The target is a carboxypeptidase with this sequence: MIDWTKYPNFTKAEFDCHETGENQMQPRFVEMLQMLRNRYDKPMRITSGYRSPNHSIERKKAKPGTHAHGIAADIYAVGPDKFRLVKLAFECGFTGIGVANNFIHLDCSRERCAIWSY

The starting design is a 66-residue minibinder: GKHGFEYSREEMEKWQSKAMSLFLDEQARKSKKEAERIARRIIKEYAEEMTDTQKRLLFFLVKILA

Predicted starting complex, target first:
């Protein structure tokens, strides 16, 4: 589905569901993430990408979340990197921004714009 | 942890406010008290360019990032 050769800083494997090995990442999200990566201009560690609806986290939800729609990723970040990612996420048009102690969740859901903490 | 903060797509599109960029660039490593003081200074300086929602979002960012 995705031609991963279009995205020089990401591989399919980085986004595979950790529990099922499935990957239904959407090209529009990966393109947005690559645009952010170009401006971030340092390596990005993807700690979570696609989650199957059968993933243990997703099964607990009333409806599959943004990771299960292939429109989200969690990026490792601490300290100043968290501020840089949040700034770039706003600038690049990400609509969901979750702030954790050591990662930032980004998504491009069209249903709401929100920032939250865990 | 803190609760979420929702905003409209229109306000997200106006996020390009110089005030928010300056806050995030300038004060990422400061203490929480200093981040709050800087947020208030930026809001004072850019008040006419910021919506009420953007001002509240700035203080929310202080709480979750600083």
């Amino acid at each position: 589905m995705i031609d991963w050769t279009k995205y020089p800083n990401f591989t399919k494997a980085e986004f595979d569901c950790h529990e099922t090995g499935e990957n239904q990442m959407q090209p529009r999200f990966v393109e947005m993430l690559q645009m952010l990566r170009n401006r971030y201009d340092k390596p990005m560690r993807i700690t979570s990408g696609y989650r199957s609806p059968n993933h243990s986290i997703e099964r607990k939800k009333a409806k599959p979340g943004t990771h299960a729609h292939g429109i989200a990723a969690d990026i490792y970040a601490v300290g100043p990197d968290k501020f840089r990612l949040v700034k770039l996420a706003f600038e690049c048009g990400f609509t969901g921004i979750g702030v954790a102690n050591n990662f930032i969740h980004l998504d491009c859901s069209r249903e709401r714009c929100a920032i939250w903490s865990y | 942890g803190k609760h979420g903060f929702e905003y409209s797509r229109e306000e997200m599109e106006k996020w390009q406010s110089k005030a928010m960029s300056l806050f995030l660039d300038e004060q990422a490593r400061k203490s929480k008290k200093e981040a709050e003081r800087i947020a208030r200074r930026i809001i004072k300086e850019y008040a006419e360019e910021m919506t009420d929602t953007q001002k509240r979002l700035l203080f929310f960012l202080v709480k979750i990032l600083a």

All structures and binding effects here come from computation, and none is an experimental measurement.

## Design 1: G1T

According to the prediction, the G1T variant binds the target no differently from the starting design, which is the reference until a variant beats it. Glycine and threonine at the binder's N-terminus both only graze target S117 and Y118, so the added side chain seems to have little to do.

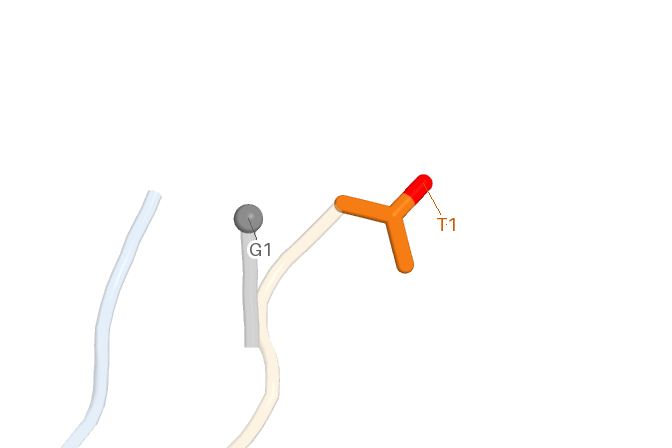
G1T with the old binder laid onto the new pose, old side chain gray and new orange; target residues, blue in the close-ups, are too distant to be drawn here. The close-ups each come from a single predicted structure, whose polar contacts are dashed; the text counts only contacts that most of the models share.

## Design 2: D25Q

The D25Q mutation is predicted to be neutral for affinity. D25, in the binder's second helix, lies against target K87 and forms a salt bridge with it. Glutamine keeps the contact but gives up the charge pair, which suggests that this bridge adds little. That is common where water competes for both charges.

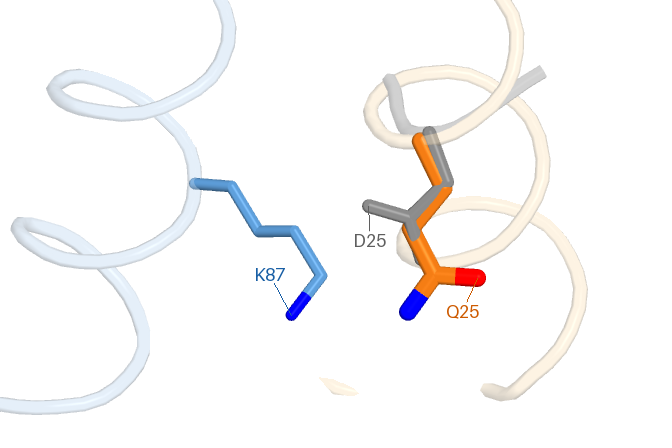
D25Q beside target K87.

## Design 3: R9Q

R9Q, compared with the reference, is predicted to preserve affinity. R9, in the binder's first helix, makes only glancing contact with target T95, S109 and C113. Glutamine retains just the light touch on C113, so the arginine's reach and charge appear dispensable.

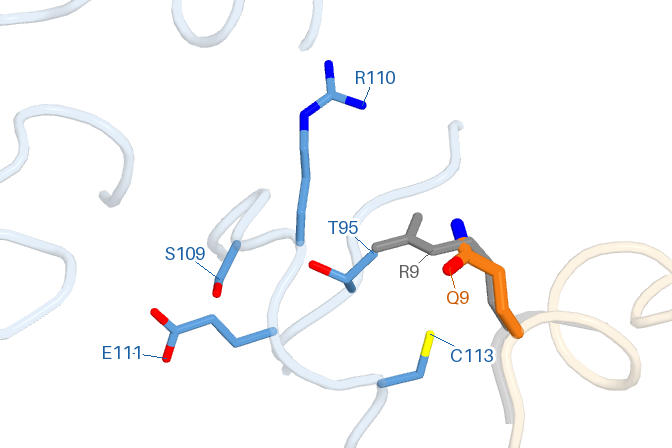
R9Q with target T95, S109, R110, E111 and C113.

## Design 4: R9E

Bottom line on R9E: predicted binding is unaffected. Glutamate, like glutamine, only brushes target C113. Reversing a charge is a useful test of electrostatics, and the flat response suggests that the target hardly senses the charge at this binder position.

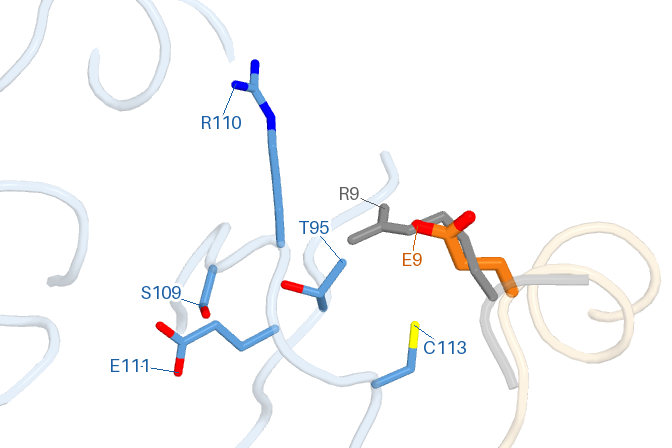
R9E near target T95, S109, R110, E111 and C113.

## Design 5: R9K

The computed effect of R9K on binding is neutral. Lysine keeps the positive charge and sits more snugly against target C113 than arginine does, but the closer contact brings no clear advantage. The starting design is still the reference.

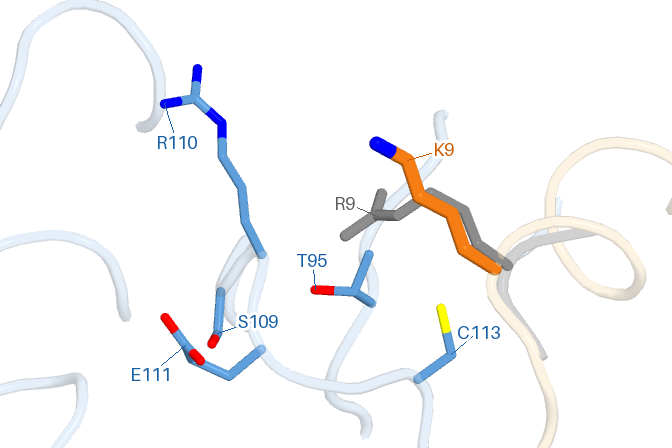
R9K and target residues T95, S109, R110, E111 and C113.

## Design 6: G4Y

According to the prediction, the G4Y variant binds the target far better than the reference. Position 4 lies in the binder's strand, which pairs with a target strand through backbone hydrogen bonds. Glycine only skims target I115 and W116, whereas tyrosine rests against A114 and W116.

The neighbouring binder residues engage too: G1 and H3 gain backbone hydrogen bonds to target S117, and K2 meets target Y118, although binder F60 loses its contact with W116. A likely reading is that the ring covers surface that glycine leaves bare, while replacing a very flexible residue with a good strand former steadies the pairing. G4Y is carried forward in the new reference.

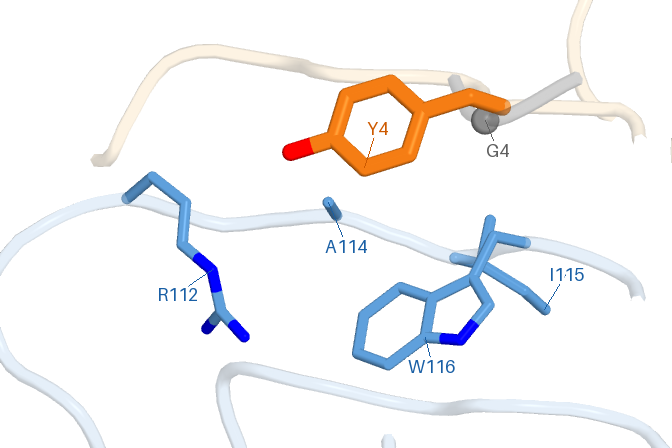
G4Y with target R112, A114, I115 and W116.

## Design 7: Q16K

The Q16K mutation is neutral with respect to modelled affinity. A lysine in the binder's first helix could in principle pair with target E91, but like glutamine it hardly reaches that residue. Binder K2 also loses its contact with target Y118, at no evident cost. The reference keeps Q16.

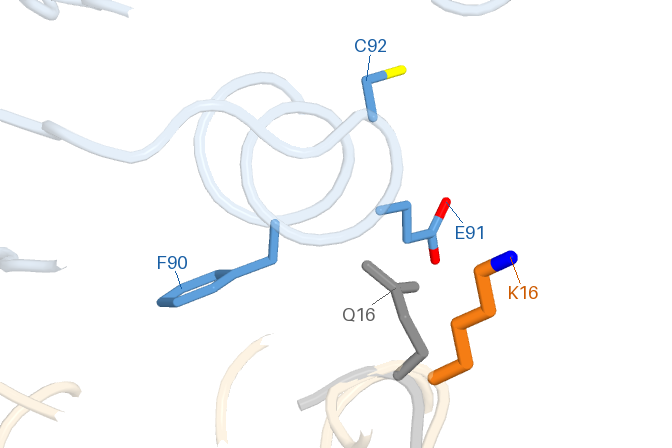
Q16K near target F90, E91 and C92.

## Design 8: F5N

F5N, compared with the reference, is predicted to reduce affinity sharply. F5 sits in the binder's strand and shares a backbone hydrogen bond with target I115. The asparagine variant cannot be placed reliably on the target, so there are no new contacts to compare.

The old contact alone does not explain the drop, since asparagine has the same backbone groups. It is a poorer strand former, though, and the phenyl ring may also support the binder's own fold. Either could unsettle the strand pairing. F5 stays.

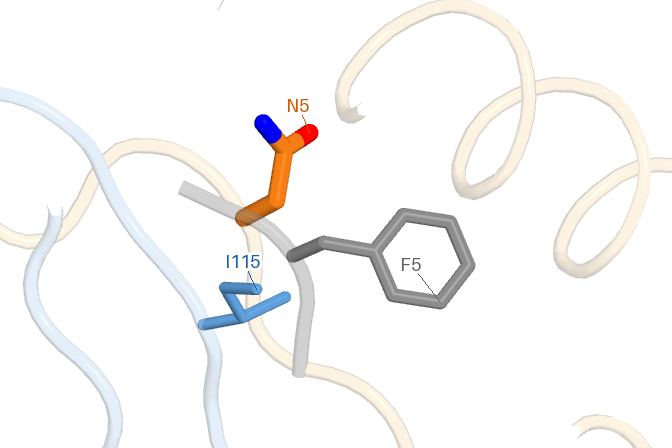
F5N with target I115.

## Design 9: Q27A

Bottom line on Q27A: greatly improved binding in the prediction. Position 27, in the binder's second helix, contacts target F83 as either glutamine or alanine. The differences show up elsewhere: binder L24 now reaches target V86, binder R29 meets target P80, and binder F60 regains target W116, while binder K2 leaves target Y118.

Plausibly, a small methyl group suits the aromatic surface of F83 better than a long polar side chain and lets the helix settle closer. Alanine's strong preference for helices may help as well. The reference becomes G4Y/Q27A.

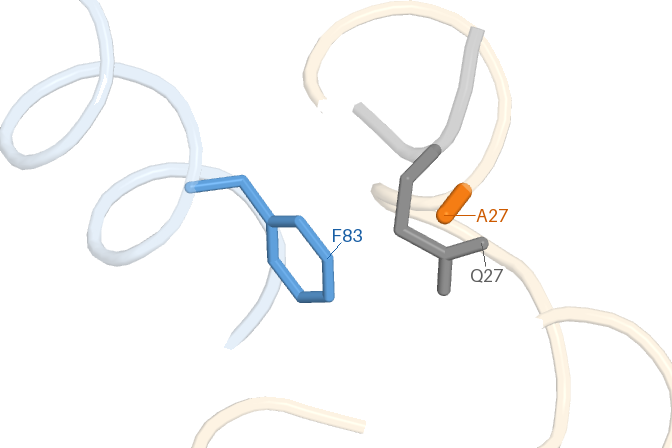
Q27A beside target F83.

## Design 10: W15N

The predicted effect of W15N on binding is favorable. Tryptophan in the binder's first helix lies against target F90 and E91, and asparagine keeps only F90. Around it, binder R9 closes in on target C113, binder Q16 on target E91 and binder M20 on target F90, while binder Y7 loses F90.

The bulky indole may have been holding its neighbours off the target, so the gain could owe more to the space freed than to asparagine itself. With only one replacement tried, that remains an inference. The reference is now G4Y/W15N/Q27A.

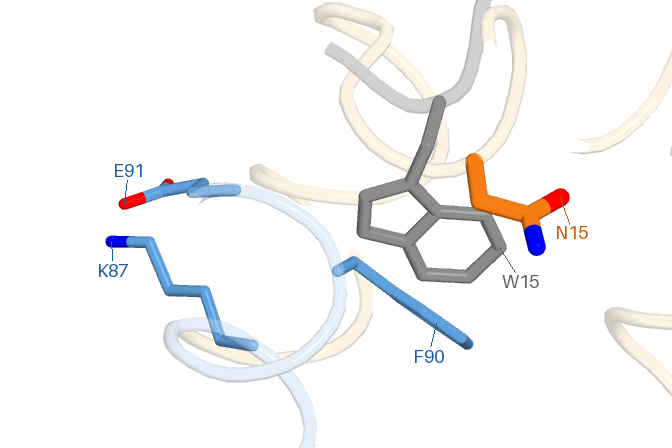
W15N with target K87, F90 and E91.

## Design 11: R9P

According to the prediction, the R9P variant binds about as well as the reference. Binder R9 now rests on target C113, and proline does the same. Proline often disrupts helices, but it is probably tolerated here because position 9 is near the start of one, where the backbone NH is not needed for helical hydrogen bonding.

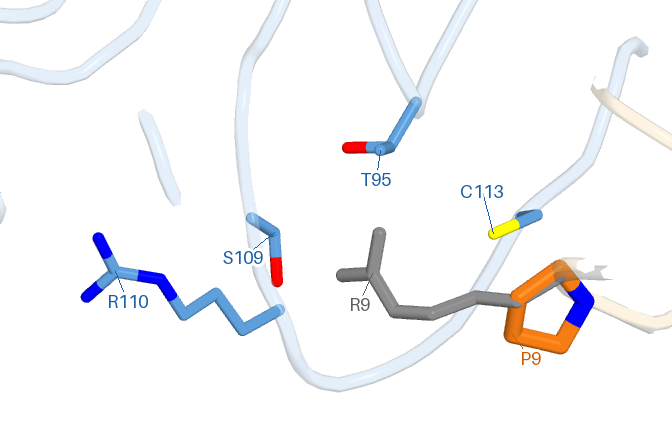
R9P near target T95, S109, R110 and C113.

## Design 12: Q16K

On the current reference, the Q16K mutation is again predicted to be neutral for affinity. This time both glutamine and lysine make real contact with target E91, yet no salt bridge appears. Putting opposite charges next to each other does not by itself make a better interface.

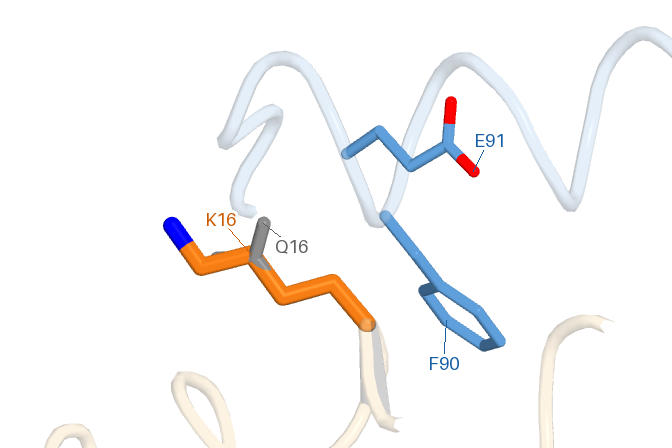
Q16K with target F90 and E91.

## Design 13: R29M

R29M is expected to preserve the affinity of the reference. From the loop after the binder's second helix, arginine and methionine both lean on target P80. Each offers a flexible hydrocarbon stretch to the proline ring, and the charge seems not to matter.

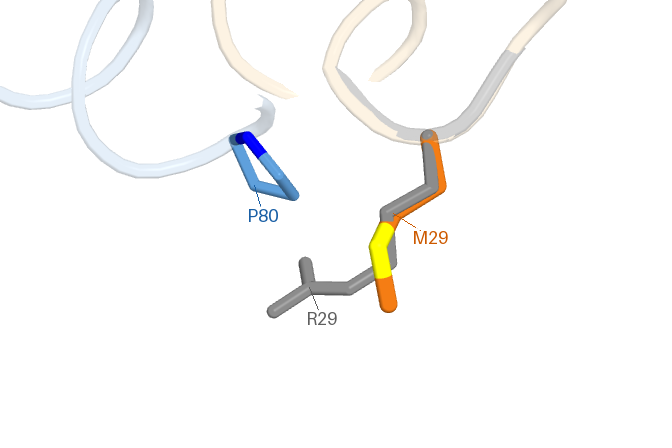
R29M beside target P80.

## Design 14: D25T

Bottom line on D25T: no real change in computed binding. Threonine loses the salt bridge to target K87 and most of the contact as well. Together with D25Q, this suggests that neither the charge nor the packing of binder D25 contributes much.

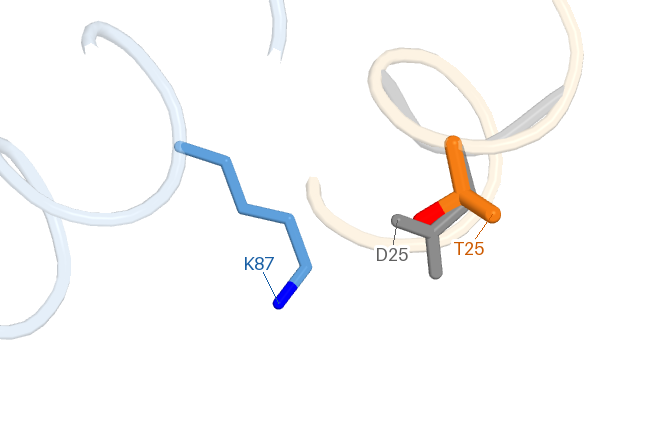
D25T with target K87.

## Design 15: R29S

The modelled effect of R29S on binding is neutral. The short serine only grazes target P80, where arginine lies against it. It seems that even the nonpolar contact that methionine preserves is optional.

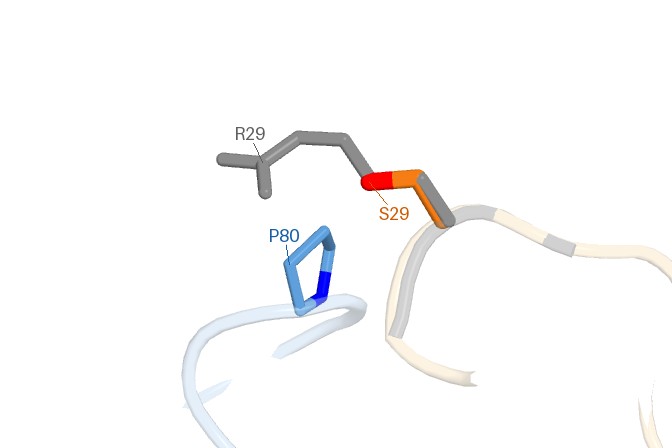
R29S near target P80.

## Design 16: E6R

According to the prediction, the E6R variant binds no differently from the reference. E6, in the binder's strand, sits against target A114, while arginine makes only faint contact with target E111, R112, C113 and A114. Even within the paired strand, then, this position appears to accept either charge.

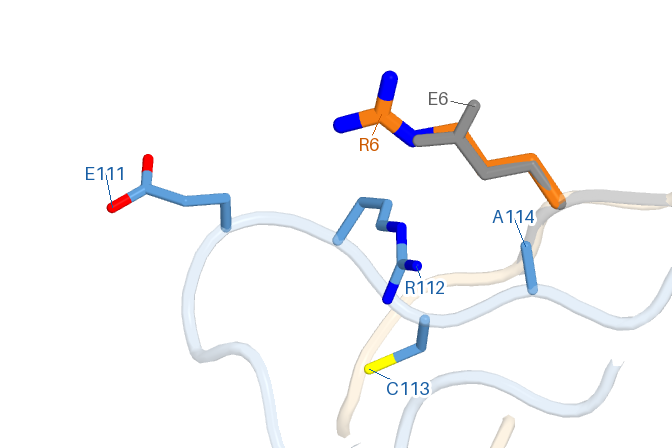
E6R with target E111, R112, C113 and A114.

## Design 17: K2Q

The K2Q mutation leaves predicted affinity about where it is. Lysine and glutamine in the binder's N-terminal loop both lie along target Y118. This contact comes and goes across the designs without tracking the outcomes, so it is probably peripheral.

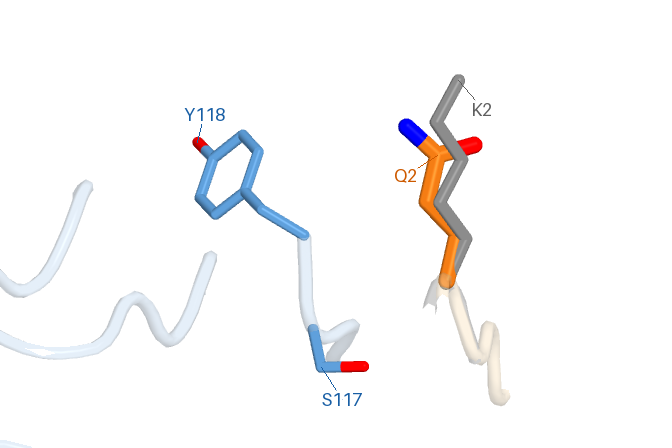
K2Q beside target S117 and Y118.

## Design 18: R29G

R29G, compared with the reference, is predicted to maintain affinity. Glycine has only marginal contact with target P80 and F83, in place of arginine's firmer contact with P80. Since methionine, serine and glycine all fare alike, the side chain at binder position 29 appears to matter little. The reference is unchanged.

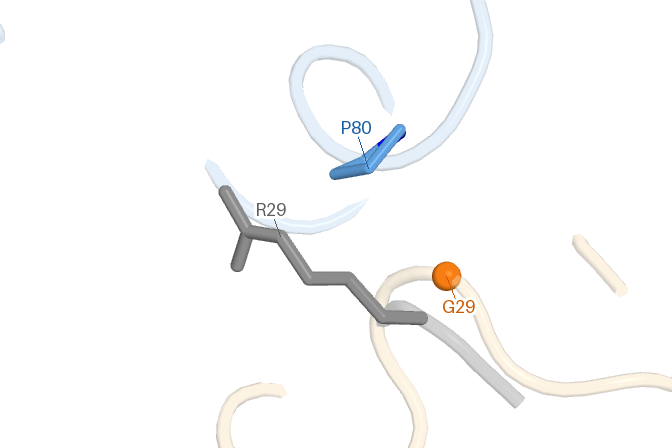
R29G with target P80.

## What this target wants from a binder

The best design overall is design 10, G4Y/W15N/Q27A, which is predicted to bind far better than the start and has a confidently modelled interface. Its sequence is: GKHYFEYSREEMEKNQSKAMSLFLDEAARKSKKEAERIARRIIKEYAEEMTDTQKRLLFFLVKILA

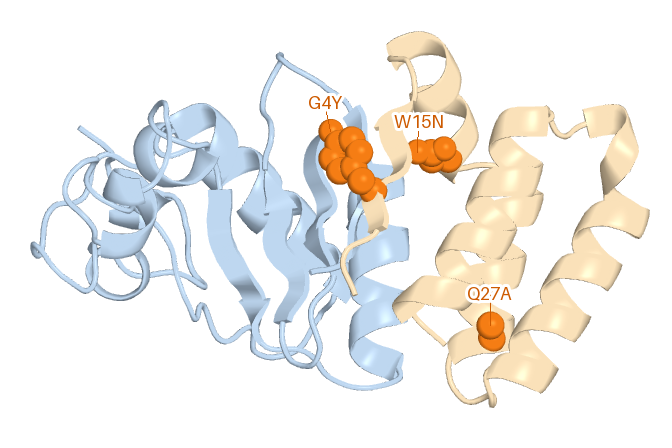
The whole final complex, with the target pale blue, the binder pale orange and the side chains from G4Y/W15N/Q27A as orange spheres.

The predictions favor a binder strand that pairs with the target's strand, with backbone hydrogen bonds from binder H3, F5 and Y7 to target S117, I115 and C113, respectively. Aromatic residues suited to strands do well here: tyrosine at binder position 4, over target A114 and W116, and phenylalanine at position 5. Avoid glycine at 4 and asparagine at 5.

Opposite the target's helix, the predictions favor smaller side chains at two binder positions: alanine at 27 against target F83, and asparagine at 15 against target F90. The larger glutamine and tryptophan, respectively, fare worse, perhaps because they keep their neighbours from closing in. Nonpolar binder residues complete the modelled interface, with M20, L24, A28 and L65 along the target helix and F60 and I64 on the target strands. None of these is mutated in the series, so their importance is inferred from contacts alone.

Binder positions 1, 2, 6, 9, 16, 25 and 29 tolerate every replacement tried, including those that add, remove or reverse a charge. For this target, the predictions reward strand pairing and close steric fit, and show no gain from tuning charges at those positions.